Side-chain substitutions in a minibinder against a Planctomycetota ferredoxin-type protein

The target is a 4Fe-4S ferredoxin-type domain-containing protein from a Planctomycetota bacterium. Its site includes a largely helical stretch from R35 to H44, the segment from P119 to R128, a strand around L144, and residues R196 to W200. All structures and outcomes here are computed, and no affinity has been measured.

The target sequence is: MSVKKRVDFVTERIESLITEVPGSIWGVADIERVREEEPAALAHMEGVGRFRRAVVVAAPLPKGAFVDLKDAPTPLYMHHYRQLNHALDRTAFRIAVALEECGFLACAVAASQYVSLSPRPVGHLSHRVLGYYAGLGFIGRPTLLITRRFGPRVRLVSVLTDAPLQPTGPKRFDGCGDCKACIAACPARAIRQDSRDFDWAACFAQLQKFRKIRFVGQHICGICVAVCPRSGVR

The starting binder, of 85 residues, is: RSSSDDDYRRFKKRFFKLEYARNLLRWLERRKRSGSGSSEAQKKYEYYIKKAKKYLKKGGSGSSSDDDDLQELIDFAASLVNFRQ

Structure prediction before any mutation:
Amino acid sequence: MSVKKRVDFVTERIESLITEVPGSIWGVADIERVREEEPAALAHMEGVGRFRRAVVVAAPLPKGAFVDLKDAPTPLYMHHYRQLNHALDRTAFRIAVALEECGFLACAVAASQYVSLSPRPVGHLSHRVLGYYAGLGFIGRPTLLITRRFGPRVRLVSVLTDAPLQPTGPKRFDGCGDCKACIAACPARAIRQDSRDFDWAACFAQLQKFRKIRFVGQHICGICVAVCPRSGVR
Amino acid sequence: RSSSDDDYRRFKKRFFKLEYARNLLRWLERRKRSGSGSSEAQKKYEYYIKKAKKYLKKGGSGSSSDDDDLQELIDFAASLVNFRQ
């Protein structure tokens, strides 16, 4: 089968596989461009030069997952966060297998696996930056990917590949405008007018406090997602 | 693998390290210019910009201390973009 036919075949497989998580959207990031323009997003990917593309999948948390989420994450939010990560990780694994069945190299990257702790826990790469390059949204003030349909109310996963998939982004979006909702609501005061001024240390310190909440037990928050008008939660 | 395969792998690894360091230097300089962040944040950008320049001036393949410097730079940069979502 020609490379073009294999690409067309696996594209249809990806379309089918993402339906396992309702509301899923996907795109393709140009990894060569990310490596040049946003190298920090790929910082812990050994061998990233083998991959020229990433398949990026975003899926929404239900609005109901944010019930009673006001000043802290809830056990229900934690449960939905965990379940969506697992669903996306499963889908990403199946996408990687489908790519390799078509003769392409692939590596699914976990939605929230830590691989470095210094100076703060981080994963292999930034799914949200890849989501931007895949055209799924823009990076808003809270440094989250803001999708058109769901705002920041999404979880993300990525599959790296050498398959010559057509990049689908970045795309133009209107941005946050004059909205200050997340700046006002952040308990860590970590969010600034320019997302590049985001205070990661303050945010993480707050997440360490939230991890101690009984039946939450993870570095999660949800507040800036819940208050963002584009999430549709409030 | 043969010794010639190992030499090629080392070359590719060093090439990616240098390319990555150059891209990261440009990225840090952009963030420093565009950020209105605290005095602490600006000091960290200046520190890591200097480390990247030093690494690049040495050609990036020297001692284990050069590799440690690159890793420290990588870890800092990752902590700014690779933490959430």
């Amino acid at each position: 089968m020609s490379v073009k036919k294999r690409v067309d075949f696996v594209t249809e497989r990806i379309e089918s596989l993402i339906t396992e998580v309702p509301g899923s959207i996907w795109g393709v990031a140009d990894i060569e461009r990310v490596r040049e323009e946003e190298p920090a997003a790929l910082a812990h990917m050994e061998g990233v030069g083998r991959f020229r593309r990433a398949v990026v999948v975003a899926a929404p948390l239900p609005k109901g997952a944010f019930v009673d989420l006001k000043d802290a994450p809830t056990p229900l939010y934690m449960h939905h966060y965990r379940q969506l990560n697992h669903a996306l990780d499963r889908t990403a694994f199946r996408i990687a297998v489908a790519l390799e069945e078509c003769g392409f190299l692939a590596c699914a990257v976990a939605a929230s696996q830590y691989v470095s702790l210094s100076p703060r826990p981080v994963g292999h790469l930034s799914h949200r930056v890849l989501g931007y390059y895949a055209g799924l949204g823009f990076i808003g003030r809270p440094t989250l990917l803001i999708t058109r349909r769901f705002g920041p109310r999404v979880r993300l996963v990525s599959v790296l590949t050498d398959a010559p998939l057509q990049p689908t982004g970045p795309k133009r979006f209107d941005g946050c405008g004059d909205c200050k909702a997340c700046i006002a609501a952040c308990p860590a005061r970590a969010i600034r007018q320019d997302s590049r001024d985001f205070d990661w240390a303050a945010c993480f310190a707050q997440l360490q406090k939230f991890r101690k909440i009984r039946f939450v037990g993870q570095h999660i928050c949800g507040i800036c997602v819940a208050v963002c008008p584009r999430s549709g939660v409030r | 693998r043969s010794s010639s395969d190992d030499d090629y792998r080392r070359f590719k690894k060093r090439f990616f390290k240098l390319e990555y360091a150059r891209n990261l230097l440009r990225w840090l300089e952009r963030r420093k210019r565009s950020g209105s962040g605290s005095s602490e944040a600006q000091k960290k950008y200046e520190y890591y910009i200097k480390k990247a320049k030093k690494y690049l001036k040495k050609g990036g393949s020297g001692s284990s201390s050069d590799d440690d410097d690159l890793q420290e730079l990588i870890d800092f940069a990752a902590s700014l973009v690779n933490f959430r979502q």

The binder's first helix lies against target P39, its third helix runs past target A40 to H44, and its tail reaches target L144 and L145. Each variant is built on and compared with the current lead, which is initially this starting design.

For the variant combining binder substitutions Y20->F, A77->F and L80->I, we would expect binding to be far weaker than the current lead's. In the lead, Y20 rests on target P39 and hydrogen-bonds to its backbone, A77 touches target A40, and L80 contacts target W200. The variant has no reliable docked arrangement. A lost hydroxyl, added bulk at 77 or β-branching at 80 could each contribute.

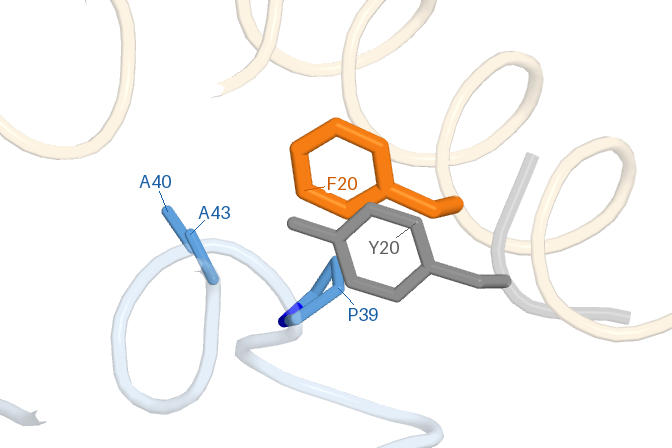
Binder Y20->F near target P39, A40 and A43, with the old side chain gray, the new one orange and target residues blue. Each close-up shows one of several predicted models, with close polar atoms joined by dashes; a bond that most other predictions lack is treated as absent in the text.

The predicted verdict on Q71->N, A77->D and Q85->M together is greatly reduced binding. Binder Q71 only grazes target H44, but Q85 lies against target R128, L144, L145 and L156 and hydrogen-bonds to the L145 backbone. This variant cannot be placed with confidence either. Removing the amide at 85 or putting a charge beside target A40 may be costly, though neither is isolated.

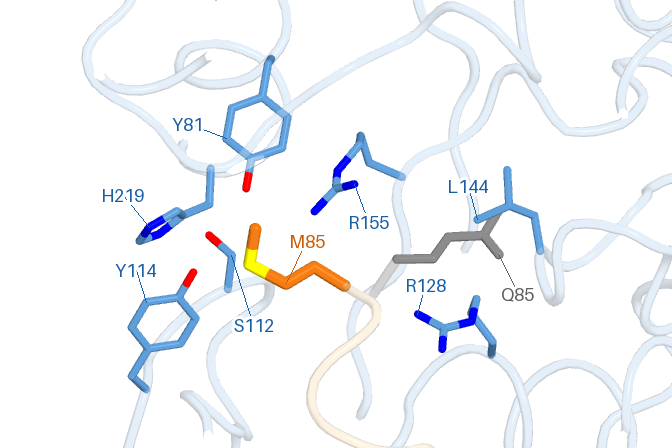
Binder Q85->M among target residues including R128, L144 and R155.

The L24->E variant shows much weaker predicted binding, again without a dependable pose. Binder L24 sits against the nonpolar ring of target P39. Glutamate probably both removes this hydrophobic contact and brings a charge where it is poorly solvated.

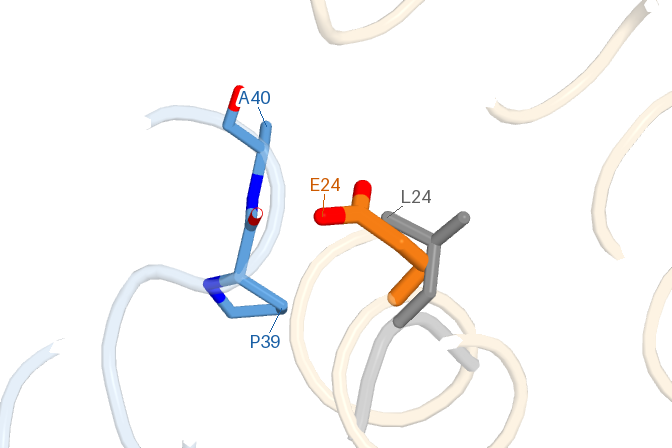
Binder L24->E beside target P39 and A40, with the variant laid onto the earlier design's pose.

With Y20->Q, interaction with the target is predicted to be favoured. The binder gives up the tyrosine's contacts with target P39, and the glutamine hydrogen-bonds to the backbone of target A43. Elsewhere, binder R84 loses contact with target W200. A slimmer, flexible polar group may fit this part of the site better than an aromatic ring. This variant becomes the current lead.

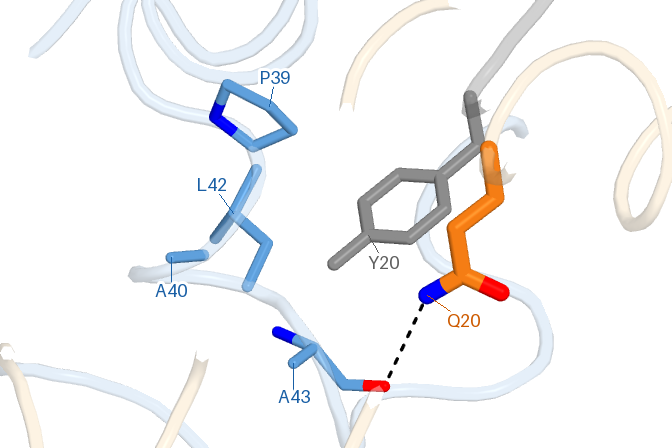
Binder Y20->Q with target P39, A40, L42 and A43.

Modelled binding under Q71->I is essentially preserved. The glutamine's marginal contact with target H44 disappears, and isoleucine finds no lasting partner. Position 71 appears peripheral, and the lead keeps its glutamine.

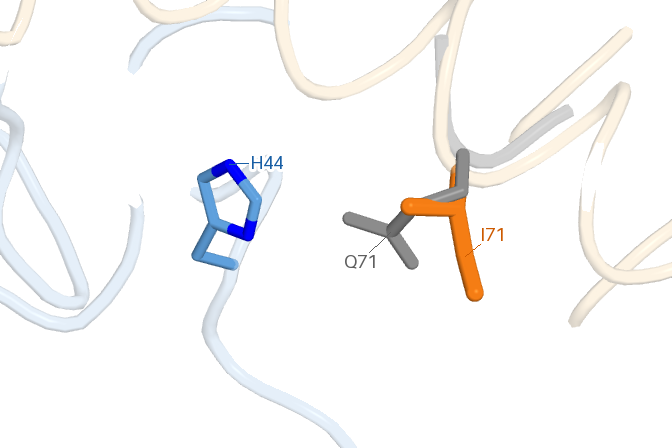
Binder Q71->I near target H44.

For the N23->L variant, we would expect stronger binding than the current lead's. Both side chains lie against target P39, and binder R84 regains its contact with target W200. Since the partner at 23 is unchanged, the likely gain is in the quality of the contact: leucine suits a proline ring better than an amide does, and it also favours a helix. The substitution is carried forward.

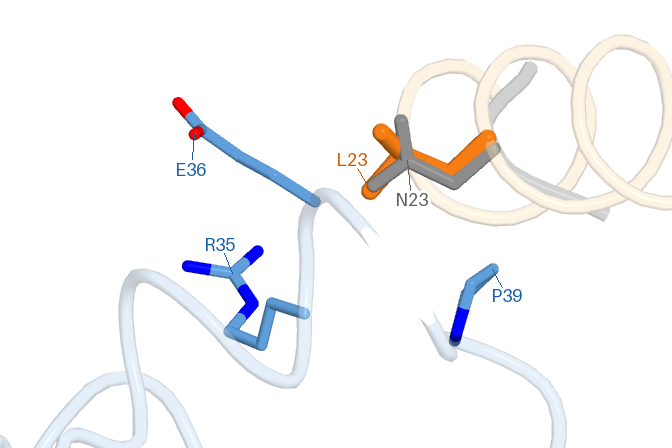
Binder N23->L with target R35, E36 and P39.

The computed verdict on L23->I, R31->P and Q71->V is a large loss of binding. In the lead, binder L23 contacts target P39, R31 hydrogen-bonds to the backbone of target R196, and Q71 skims target H44. No trustworthy complex emerges for the variant. Proline is a plausible cause because it disrupts helical hydrogen bonding, but the two β-branched residues also sit in helices and may share responsibility.

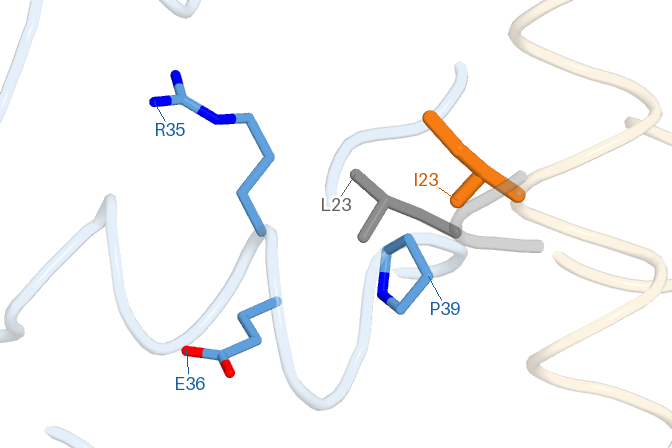
Binder L23->I with target R35, E36 and P39.

The variant carrying S36->E, A41->D and N82->I shows improved predicted binding. Binder S36 hardly reaches target D197, whereas the glutamate lies along target R196 and forms a salt bridge with it. Binder A41 has no stable partner, whereas the aspartate pairs with target R120. At 82, isoleucine gives up the asparagine's hydrogen bonds to the backbone of target G123 and S126, but keeps contact with target V122, L125 and S126 and also packs against target A41 and G123.

Around these changes, binder F16 meets target V48, G37 makes a backbone hydrogen bond with target R196, and S38 meets target D199. Binder R31 loses its bond to target R196, and L80 leaves target W200. Complementary charges and broader nonpolar packing could both explain the gain, so no single substitution can be credited. All three enter the current lead.

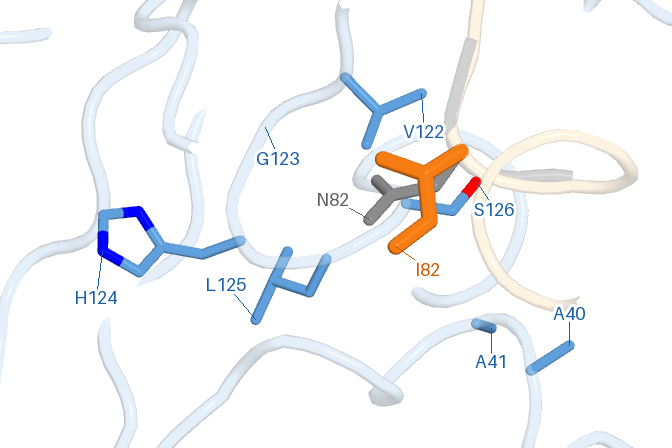
Binder N82->I with target A41 and the segment from V122 to S126.

With K17->R, the predicted interaction is largely unaffected. Neither side chain in this first-helix position holds a contact with the target, and the charge is conserved. The lead retains K17.

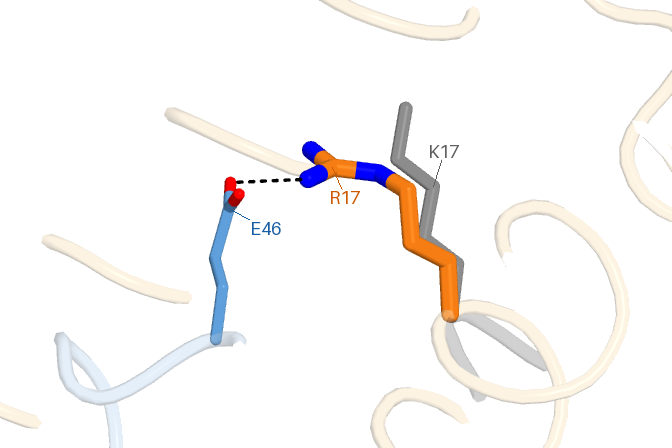
Binder K17->R near target E46.

Binding under K13->R is also expected to be preserved. The lysine has no persistent partner, while arginine forms a salt bridge with target E46. An ion pair at the rim of an interface may gain little over the solvation it replaces. The substitution is not adopted.

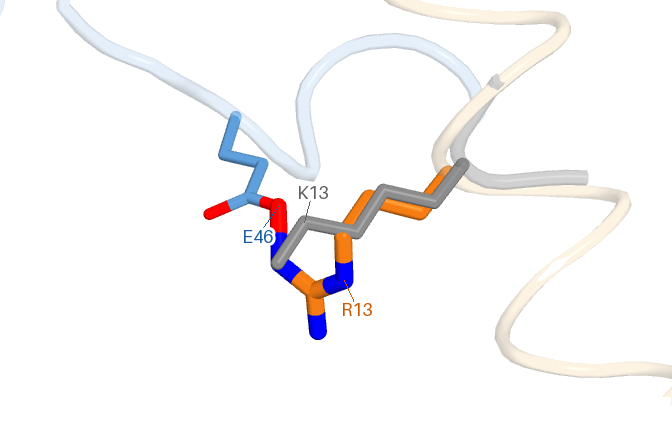
Binder K13->R with target E46.

For the L70->Y variant, we would expect binding on par with the current lead's. Neither residue at this third-helix position engages the target steadily. Binder F16 gains contact with target G47 and I74 with target H44, while Q20 loses its hydrogen bond to target A43. These shifts may offset one another, or each may matter little. The lead is unchanged.

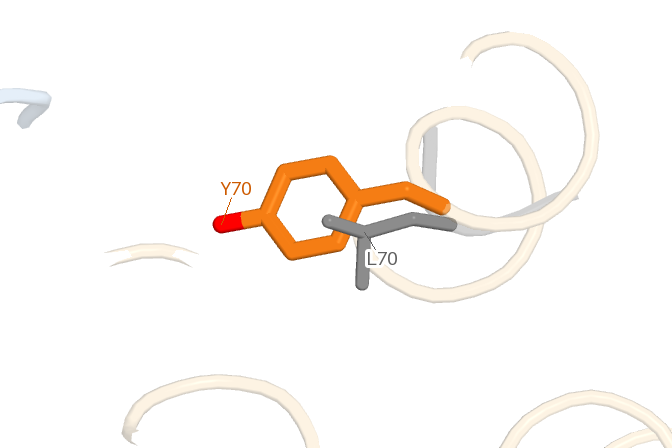
Binder L70->Y, with no target residue close enough to be drawn.

The predicted verdict on S79->G is reduced binding. Binder S79 touches target P119, hydrogen-bonds to target R120 and bonds through its backbone to target W200. Glycine makes only a backbone hydrogen bond to R120. Binder F83 also shifts, losing target R128 and gaining R120 and C203, while S38 loses target D199 and A77 gains target A40. Removing the serine side chain probably weakens local packing and loosens the helix leading into the tail. The lead keeps S79.

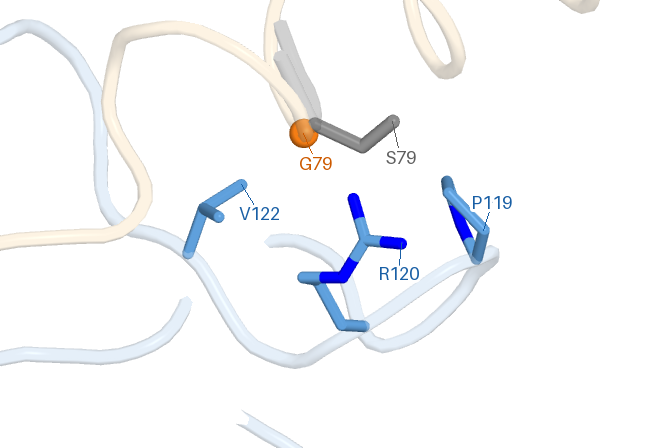
Binder S79->G with target P119, R120 and V122.

The variant combining F16->I, L70->Y and R84->P shows weaker computed binding. Binder F16 rests on target R35 and V48, contacts that isoleucine does not maintain, and position 70 remains unengaged. Binder R84 hydrogen-bonds to the backbone of target P142 and lies against L144 and F198, whereas proline touches target F204 instead. Binder Q20 loses its bond to target A43, and F83 loses its backbone bond to target R128 and its packing on F198. New backbone bonds from binder G37, S79 and L80 apparently do not compensate. Because L70->Y alone is neutral, the loss probably arises at 16, 84 or both, and the variant is set aside.

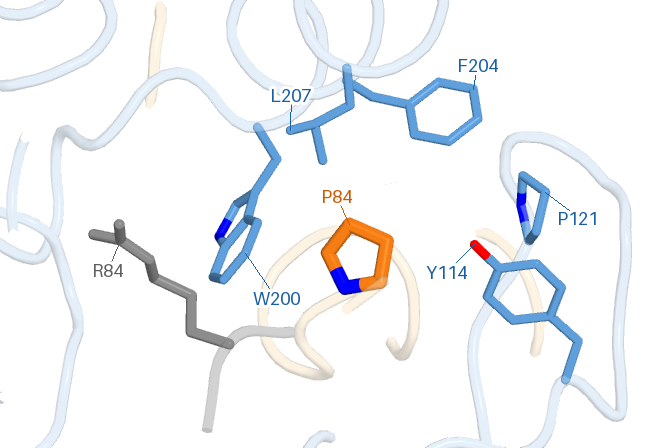
Binder R84->P near target W200, F204 and L207, with the old binder laid onto the new pose.

With F11->E, interaction with the target is predicted to be about the same. The change from aromatic to acidic is drastic, but neither residue at this early position in the first helix has a steady target partner. The lead keeps F11.

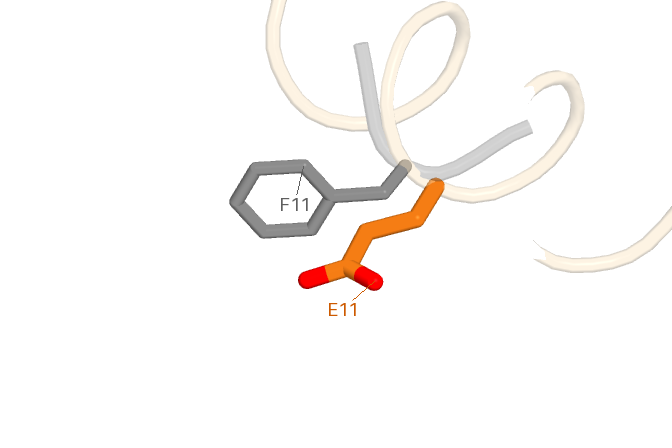
Binder F11->E, with no target residue within drawing range.

Modelled binding under S34->L is likewise preserved. Binder S34 hydrogen-bonds to target R196 in the starting design but has no lasting contact in the current lead, and leucine creates none. The extra hydrophobic surface seems to go unused, and the serine stays.

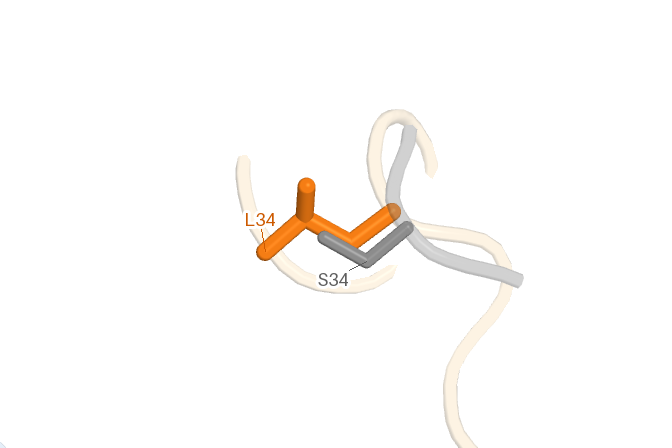
Binder S34->L, with no target residue near enough to appear.

The best design overall carries Y20->Q, N23->L, S36->E, A41->D and N82->I. It has a confidently modelled interface and is predicted to bind far better than the starting design.

Its sequence is: RSSSDDDYRRFKKRFFKLEQARLLLRWLERRKRSGEGSSEDQKKYEYYIKKAKKYLKKGGSGSSSDDDDLQELIDFAASLVIFRQ

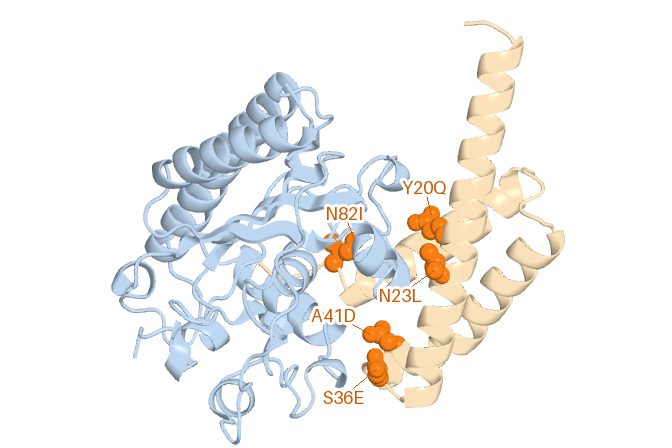
The whole final complex, with the target pale blue, the binder pale orange and side chains that differ from the start as orange spheres.

The predictions favour a binder that covers target P39 and A40 with nonpolar side chains, here L23, L24 and W27, and that has glutamine rather than tyrosine at 20. At the edge of this patch, binder R26 and R30 pair with target E36 and E38, and F16 rests on target R35 and V48. Acidic residues at binder 36 and 41, facing target R196 and R120, are favoured together with isoleucine at 82 against the target's V122 to S126 loop, although the evidence supports them only as a set. At the binder's C-terminal end, the favoured design keeps a small polar S79 beside target P119 and R120, an aromatic F83 against target F198 and W200, and the long hydrogen-bonding side chains of R84 and Q85 along target L144.

The clearest things to avoid are glutamate at binder 24 and glycine at 79. Proline at 31 or 84, isoleucine at 16 and a bulky or charged residue at 77 are suspect, but appear only in combined variants. The individual substitutions at binder 11, 13, 17, 34, 70 and 71 make little predicted difference, even where one adds a salt bridge.